Q: The target is a fungal DUF423-domain-containing protein: MDRETFWKIGASYGAAAVALGAFGAHGLKRHINDPARIANWNTAAHYQLIHAVVVLVAGDHPVAASLLTAGMTMFSGSIYALTLDPARFRFMGPITPLGGLLMIAGWVTLAFSKSGNATRAMRL

The starting nanobody, numbered sequentially, is: DVQLVESGGGSVQAGGSLRLSCAASGRGFRILAMAWFRQAPGKEREFVVAIVLVNGLTSYADSVKGRFTISVDNAKDTVYLQMNSLKPEDTAVYYCAAIAQSDDTGTVSFYWGLGTQVTVSS

A model of the two together, with the target as the first chain:
Amino acid sequence: MDRETFWKIGASYGAAAVALGAFGAHGLKRHINDPARIANWNTAAHYQLIHAVVVLVAGDHPVAASLLTAGMTMFSGSIYALTLDPARFRFMGPITPLGGLLMIAGWVTLAFSKSGNATRAMRL
Amino acid sequence: DVQLVESGGGSVQAGGSLRLSCAASGRGFRILAMAWFRQAPGKEREFVVAIVLVNGLTSYADSVKGRFTISVDNAKDTVYLQMNSLKPEDTAVYYCAAIAQSDDTGTVSFYWGLGTQVTVSS
Repeated sequence: MDRETFWKIGASYGAAAVALGAFGAHGLKRHINDPARIANWNTAAHYQLIHAVVVLVAGDHPVAASLLTAGMTMFSGSIYALTLDPARFRFMGPITPLGGLLMIAGWVTLAFSKSGNATRAMRL
Repeated sequence: DVQLVESGGGSVQAGGSLRLSCAASGRGFRILAMAWFRQAPGKEREFVVAIVLVNGLTSYADSVKGRFTISVDNAKDTVYLQMNSLKPEDTAVYYCAAIAQSDDTGTVSFYWGLGTQVTVSS
């Protein structure tokens, strides 16, 4: 995938994270009265927003951007599903920590990568 | 789509070993991680192990740590599951899974193999 695709993914996931966070703050408690489940939802939305920003700017690091995208999708997506219907989505229990593993791998990949296309942008 | 081809299942006595293989193929996808799940009769499908392909980071279920080892042939997009010290409780259909991202849409999906039977006799 190219830089423009990651830009669109990051922007779209960011917008979704704001909307999901607003639902967690205002709408979710009308359906769920367990504070721990509401807190999990809000954590999922917060993590999604943070990692969406990283994906938005990580276009020069496509492997890291892909790992972060997959990781936040699995981590936050499984938490949303488990919060809404824990009985139906019980099989997603192990997906949350797998999403965490992919996010960690994405950050590790980024940490050992060269920053951007600085050499290509500099006319020496 | 991603296609997964499992092999290496069979029957073995308790204490024995088996080696499962899973080859992944497909166009227009980036395969980020591969995993093994298993399902015993009357039970839910459970996680066994996953590996992130780019850097080899792994996560094992507690029930298999020290007995099972995942490895990768990077050139072939193939993962192997070495299963040692097998127990009757390991009897299940073992499913390969791939976590892949579409190049076109960025959509992340799980892809599943058809499964391979592992039977451990006491």

A: All structures and binding effects here are computed predictions, not measurements.

Q: Round one gives the binder serine in place of Val52, phenylalanine in place of Ser59 and tyrosine in place of Ser102. In CDR2, Val52 rests against target Leu101 and Ala105, and Ser59 against Leu101; in CDR3, Ser102 grazes target Met1. What happens?

A: The modelled interface deteriorates sharply, and no reliable pose emerges. Serine may suit that hydrophobic patch poorly, but any of the mutations could be responsible.

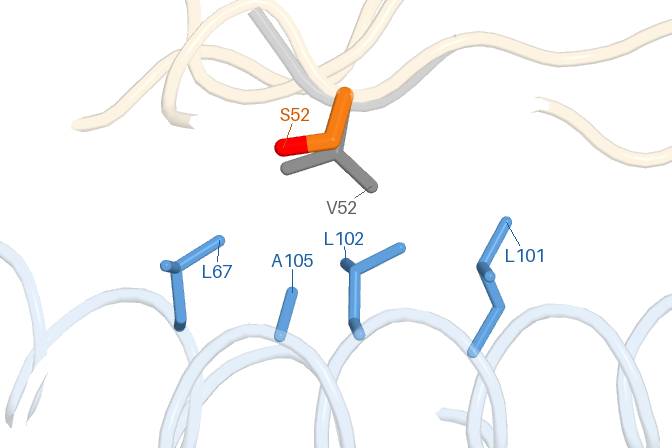
Serine in place of Val52, overlaid on the earlier pose near target Leu101 and Ala105, with the old side chain gray, the new orange and target residues blue. Each close-up shows one of several predicted models, with close polar atoms joined by dashes; the text goes by what most predictions agree on, which may be fewer bonds.

Q: What about proline in place of Leu32, a CDR1 residue lying against target Ser66 and Leu67?

A: Predicted binding is much worse, with no dependable placement. Proline is shorter and restricts the backbone, so it may both lose packing and distort the loop.

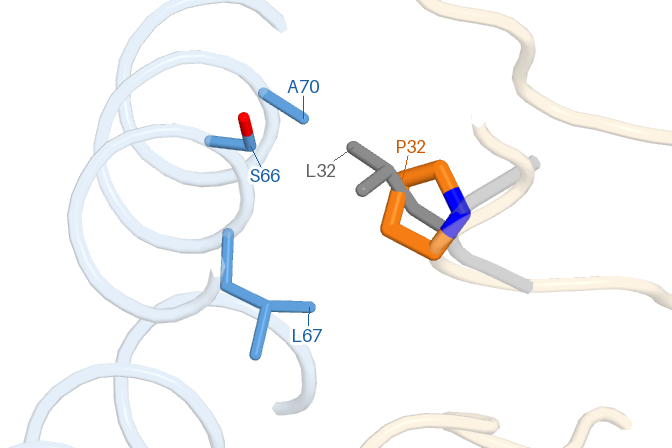
Proline in place of Leu32, overlaid on the earlier pose near target Ser66 and Leu67.

Q: And methionine in place of Phe110, which meets target Met74 and Ile95 from CDR3?

A: The modelled interface improves greatly, making this the current lead. Met110 keeps only the Ile95 contact, so added packing is not the explanation. A flexible chain may fit more easily than a rigid ring.

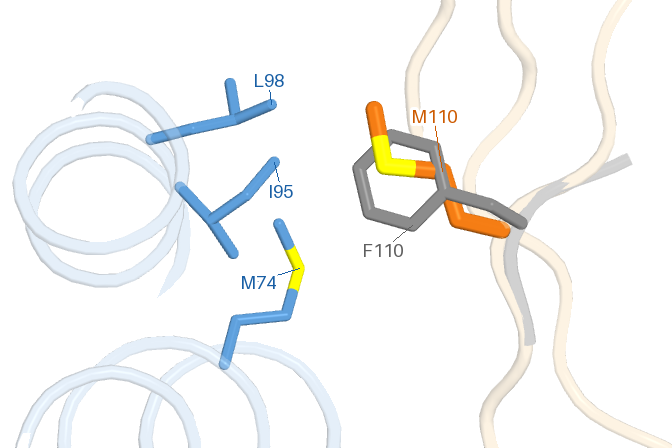
Methionine in place of Phe110, near target Met74, Ile95 and Leu98.

Q: Next come serine in place of Val54, valine in place of Ile99, arginine in place of Gln101 and asparagine in place of Ser102. On the target, Val54 contacts Val63, Ile99 contacts Met74 and Leu98, and Ser102 skims Met1. Gln101 meets Met1 and hydrogen-bonds to Ser66.

A: Predicted binding is essentially unchanged, so the current lead stays. The hydrogen bond goes and Ser54 makes only light contact, while Val99 adds target Leu102. Gains and losses may cancel.

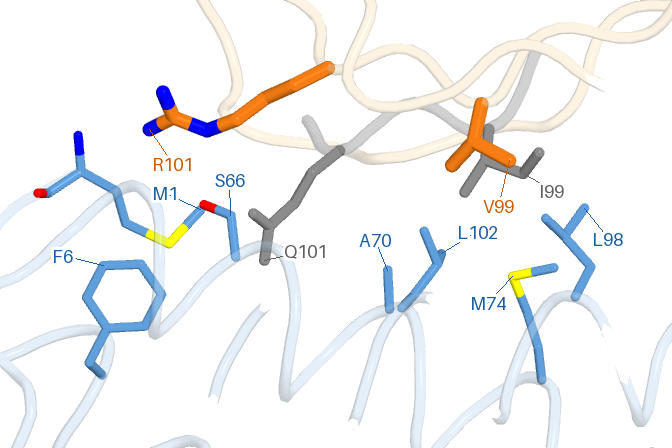
Valine in place of Ile99 and arginine in place of Gln101, near target Ser66, Met74 and Leu102.

Q: How about threonine in place of Val54, tyrosine in place of Leu57, tyrosine in place of Asp103 and isoleucine in place of Thr105? Val54 meets target Val63, and Leu57 target Leu101 and Ala105. In CDR3, Asp103 grazes target Met1 and Thr105 has no lasting contact.

A: The predicted effect is neutral, and nothing is kept. Thr54 retains Val63, Tyr57 trades target Leu101 for Val108, and the CDR3 pair touch only lightly. This looks like an even exchange of packing.

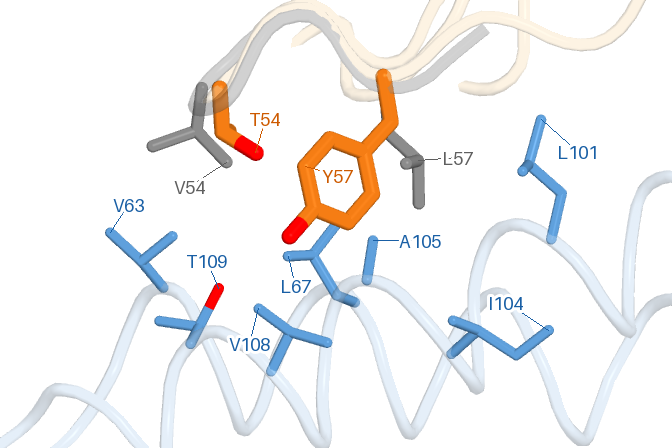
Tyrosine in place of Leu57 and threonine in place of Val54, near target Val63, Ala105 and Val108.

Q: What does leucine in place of Ile99 do, where CDR3 meets target Met74 and Leu98?

A: It is predicted to impair binding severely. Leu99 reaches target Leu102 but loses both original partners, and binder Val108 leaves target Ala70. The two side chains are isomers, so shape probably matters: isoleucine branches closer to the backbone.

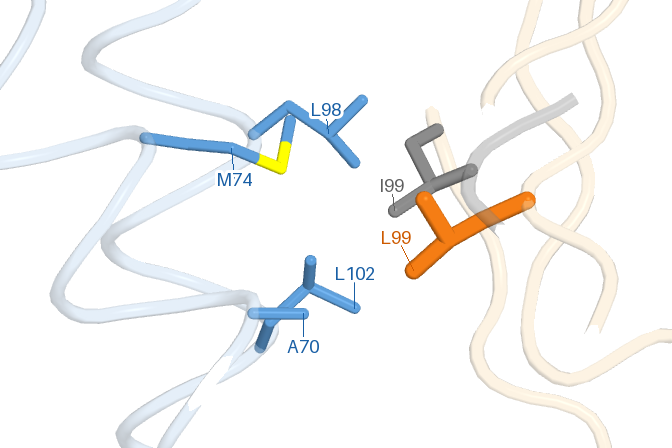
Leucine in place of Ile99, near target Met74, Leu98 and Leu102.

Q: Now the binder gets arginine in place of Phe29 and threonine in place of Arg30 in CDR1, plus isoleucine in place of Thr107 in CDR3. Only Arg30 touches the target, brushing Met1 and Ser66.

A: This design is predicted to bind better and becomes the current lead. None of the new residues holds a steady contact, so the gain may be indirect, perhaps through loop shape.

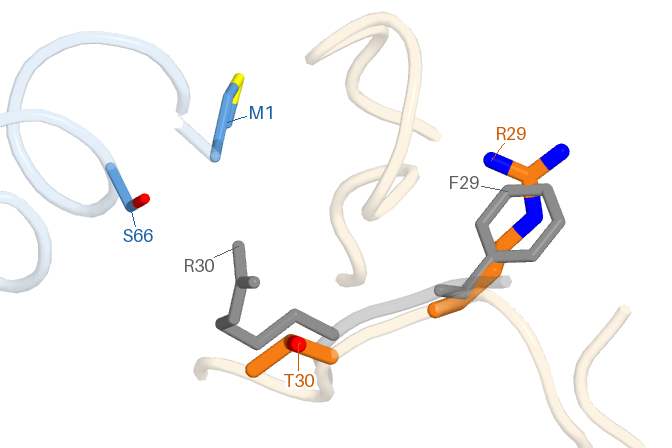
Threonine in place of Arg30 and arginine in place of Phe29, with target Met1 and Ser66.

Q: Suppose CDR2 takes tyrosine in place of each of Val52, Val54 and Leu57. Val52 contacts target Leu101 and Ala105, Val54 meets Val63, and Leu57 meets Ala105.

A: The predicted effect is strongly negative, leaving no credible pose. Tyr57 was tolerated in round five, so crowding at 52 or 54 is the likelier cause.

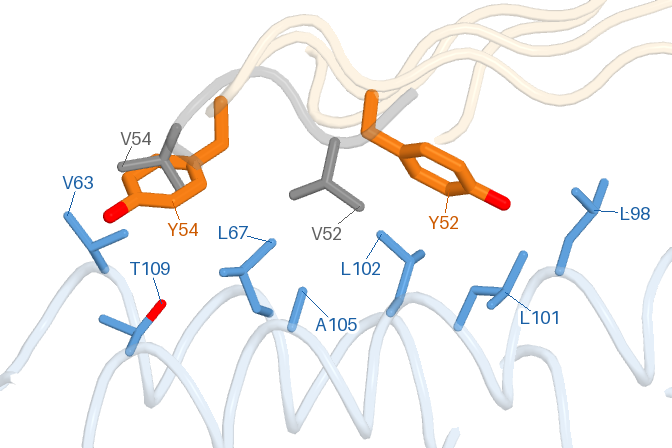
Tyrosine in place of Val54 and Val52, near target Val63, Leu101 and Ala105.

Q: And aspartate in place of Gly106, a CDR3 residue skimming target Met1, Ile9 and Thr69?

A: The modelled interface deteriorates. Asp106 hydrogen-bonds to the backbone of Met1, but the pose shifts. Binder Asn55 gains hydrogen bonds to target Ala105 and Thr109, while binder Leu32 and Gln101 lose their packing against target Ser66. Glycine's small size or flexibility may allow the original fit.

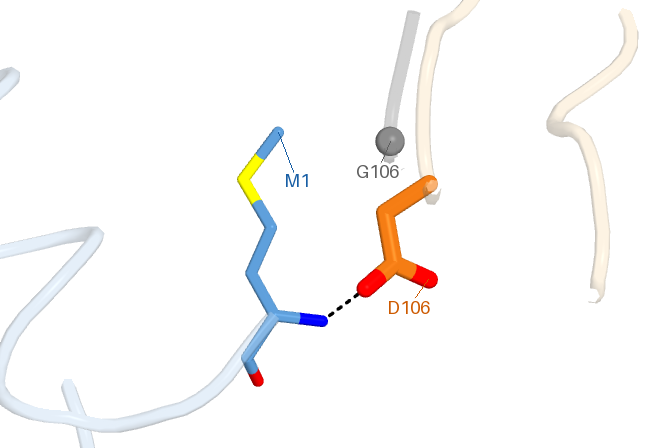
Aspartate in place of Gly106 beside target Met1, with the old binder overlaid on the new pose.

Q: What of aspartate in place of Asn55, methionine in place of Ile99 and glycine in place of Ser102? On the target, CDR2's Asn55 brushes Ala105, Val108 and Thr109; Ile99 now contacts Met74, Leu98 and Leu102; and Ser102 grazes Met1.

A: The variant is predicted to bind worse. Met99 loses Leu98, and Asp55 brushes only Ala105. Looser packing or a charge beside nonpolar residues could be the cost.

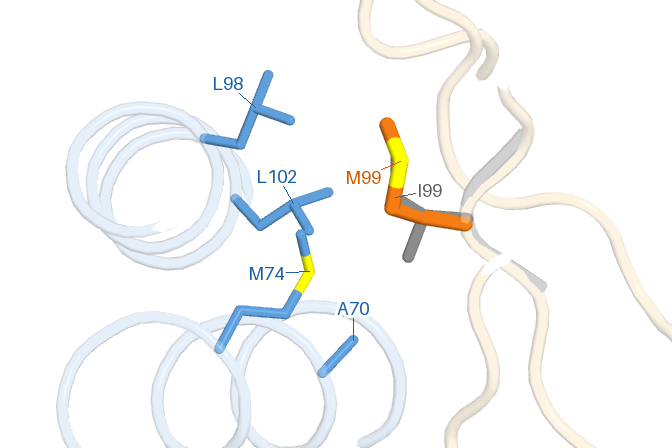
Methionine in place of Ile99, near target Met74, Leu98 and Leu102.

Q: The next round has leucine in place of Val52, glutamine in place of Asn55 and glutamate in place of Asp103. Val52 sits against target Leu101 and Ala105, Asn55 lightly touches Ala105, Val108 and Thr109, and Asp103 skims Met1.

A: The predicted effect is negative. Gln55 hydrogen-bonds to Thr109, but Leu52 trades Ala105 for target Leu102, and binder Leu57 and Ser59 lose their packing. The longer side chains may push CDR2 off the helix.

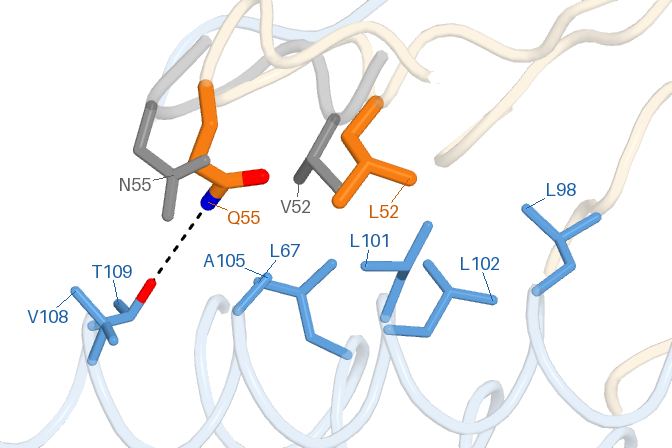
Leucine in place of Val52 and glutamine in place of Asn55, near target Leu101, Leu102 and Thr109.

Q: How does threonine in place of Leu57 fare, next to target Ala105?

A: It is predicted to impair binding. Thr57 loses Ala105 and merely grazes target Leu101, probably being too short and polar to cover this surface.

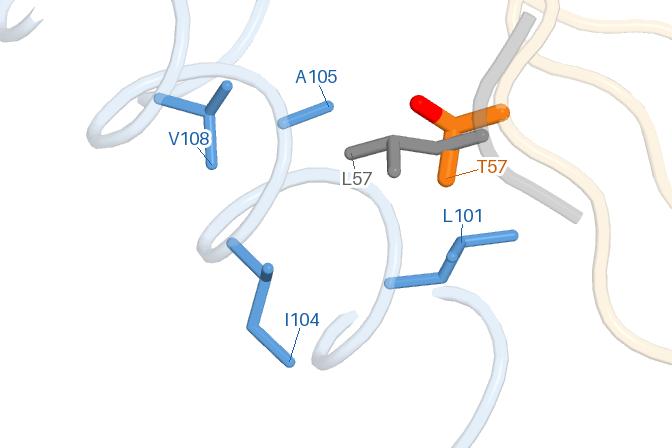
Threonine in place of Leu57, near target Leu101 and Ala105.

Q: Consider histidine in place of Ala35, threonine in place of Gln101, phenylalanine in place of Thr105 and isoleucine in place of Gly106. CDR1's Ala35 has no stable contact. Gln101 meets target Met1 and hydrogen-bonds to Ser66, while Thr105 and Gly106 brush the target around Met1 and Ile9.

A: Predicted binding is far worse, and the pose is uncertain. Bulk at 106 is a suspect, given round nine, but is not isolated here.

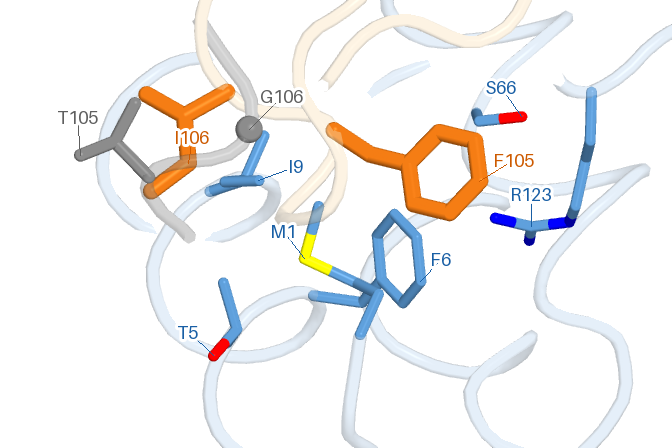
Isoleucine in place of Gly106 and phenylalanine in place of Thr105, near target Met1, Thr5 and Ile9.

Q: Then come isoleucine in place of Ala33, aspartate in place of Gln101, asparagine in place of Gly106 and isoleucine in place of Val108. On the target, CDR1's Ala33 grazes Leu102, Gln101 holds Met1 and Ser66, Gly106 skims Met1, Ile9 and Thr69, and CDR3's Val108 contacts Thr69 and Ala70.

A: The modelled interface deteriorates badly, with no trustworthy pose. Enlarging small residues so near the target may cause crowding.

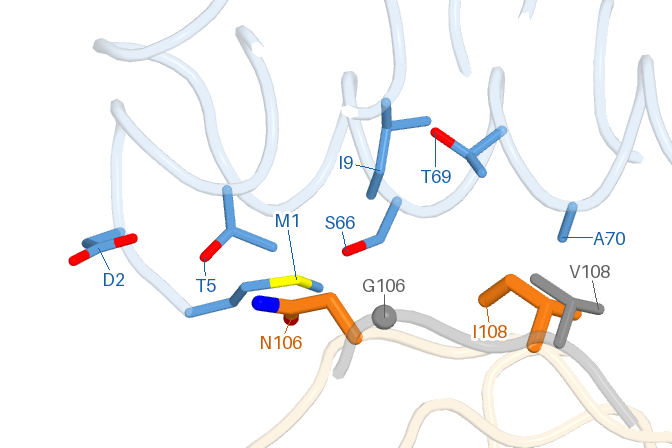
Asparagine in place of Gly106 and isoleucine in place of Val108, overlaid on the earlier pose near target Ile9, Thr69 and Ala70.

Q: What about alanine in place of Leu32, arginine in place of Thr58, leucine in place of Gly106 and alanine in place of Val108? Leu32 contacts target Ser66, and Val108 target Thr69 and Ala70. CDR2's Thr58 grazes target Leu101, and Gly106 keeps its light touch around Met1.

A: Here the predicted effect is very negative, and the binder cannot be placed reliably. The alanines may remove useful packing, and the glycine is again gone, so the causes cannot be separated.

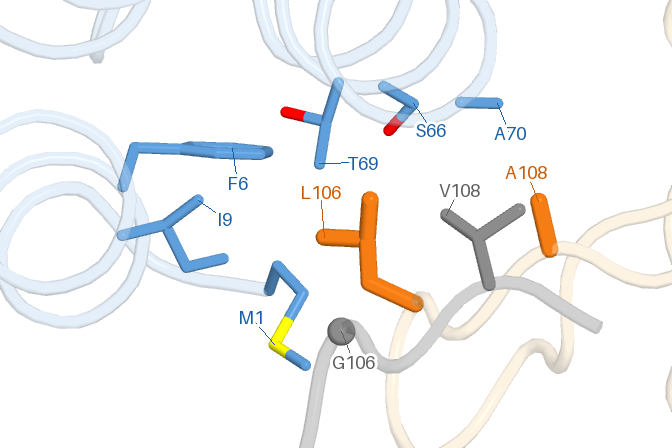
Leucine in place of Gly106 and alanine in place of Val108, near target Ile9, Thr69 and Ala70.

Q: And methionine in place of Ile99 alone, against target Met74, Leu98 and Leu102?

A: The design is predicted to bind worse. Met99 keeps those partners, so lost contacts do not explain it. As with leucine, the missing branch near the backbone may matter.

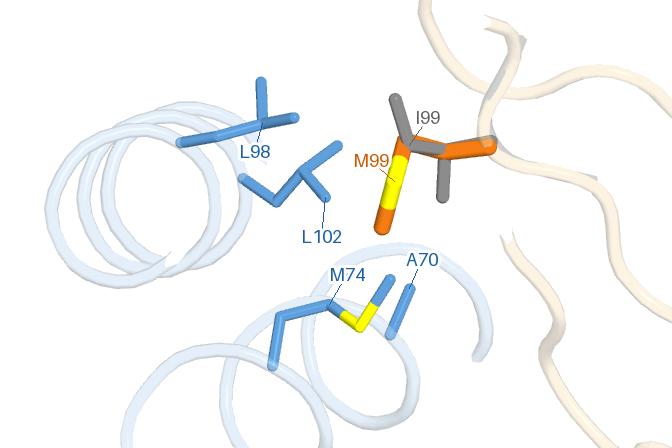
Methionine in place of Ile99, among target Met74, Leu98 and Leu102.

Q: Another round brings tyrosine in place of Leu32, phenylalanine in place of Leu57 and leucine in place of Ile99. The old residues meet target Ser66, Ala105 and the patch around Met74, respectively.

A: Together they are predicted to impair binding greatly, and no convincing pose remains. Leu99 was very costly alone, so the rings need not be at fault.

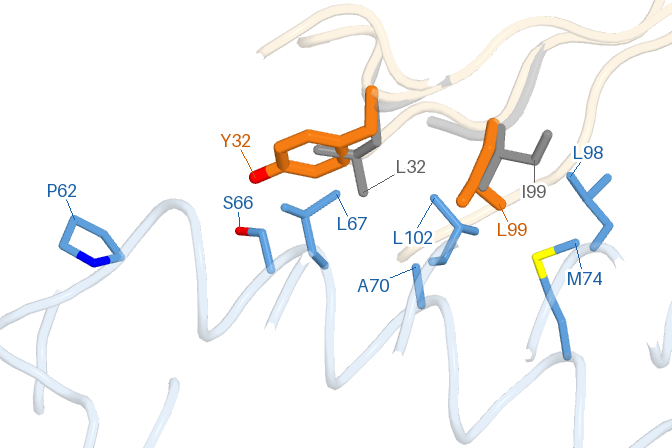
Tyrosine in place of Leu32 and leucine in place of Ile99, overlaid on the earlier pose near target Ser66, Met74 and Leu98.

Q: What follows from methionine in place of Leu57, leucine in place of Ser59, valine in place of Ile99 and phenylalanine in place of Ser102? On the target, Leu57 contacts Ala105, Ser59 contacts Leu101, Ile99 meets Met74, Leu98 and Leu102, and Ser102 grazes Met1.

A: The modelled interface improves, and this becomes the current lead. Met57 spreads over target Leu101, Ile104, Ala105 and Val108, and Leu59 adds target Pro97. Val99 keeps isoleucine's partners, and Phe102 still only grazes Met1. Broader hydrophobic coverage by CDR2 is a plausible reason, though no mutation is isolated.

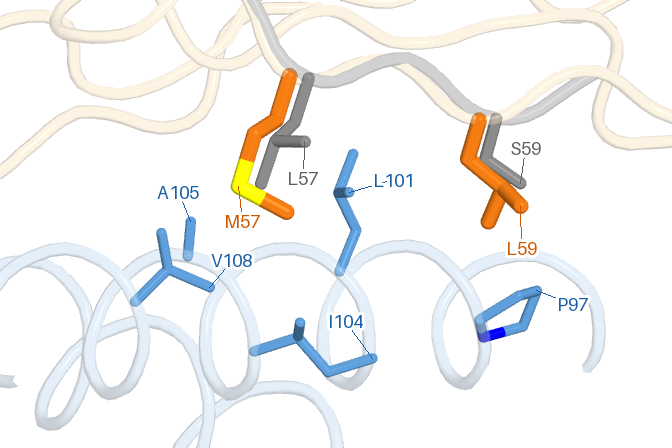
Methionine in place of Leu57 and leucine in place of Ser59, near target Pro97, Leu101, Ile104 and Val108.

Q: Which design is best overall?

A: That one, which carries the mutations of rounds three, seven and eighteen. It has a confidently modelled interface and is predicted to bind far better than the start: DVQLVESGGGSVQAGGSLRLSCAASGRGRTILAMAWFRQAPGKEREFVVAIVLVNGMTLYADSVKGRFTISVDNAKDTVYLQMNSLKPEDTAVYYCAAVAQFDDTGIVSMYWGLGTQVTVSS

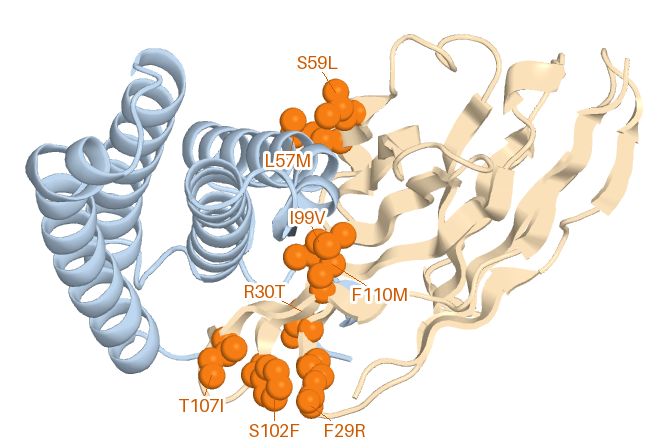
The final complex, with the target pale blue, the binder pale orange and side chains differing from the start as orange spheres.

Q: What does this target want from a binder?

A: The predictions favor well-fitted hydrophobic side chains across its helices. In CDR2, that means compact Val52 and Val54 against target Leu101 and Val63, with longer Met57 and Leu59 covering the stretch from Pro97 to Val108. In CDR3, they favor isoleucine or valine at 99 against target Met74, Leu98 and Leu102, methionine at 110 beside Met74 and Ile95, valine at 108 against Ala70, and glycine at 106.

Binder Leu32 and hydrogen-bonding Gln101 hold target Ser66. From the framework, Phe37 and Phe47 meet target Pro94, and Glu44 forms a salt bridge with Arg90.

The predictions disfavor proline at 32, threonine at 57, leucine or methionine at 99 and aspartate at 106. Less certainly, since those mutations came in groups, they argue against replacing Val52 or putting other side chains at 106.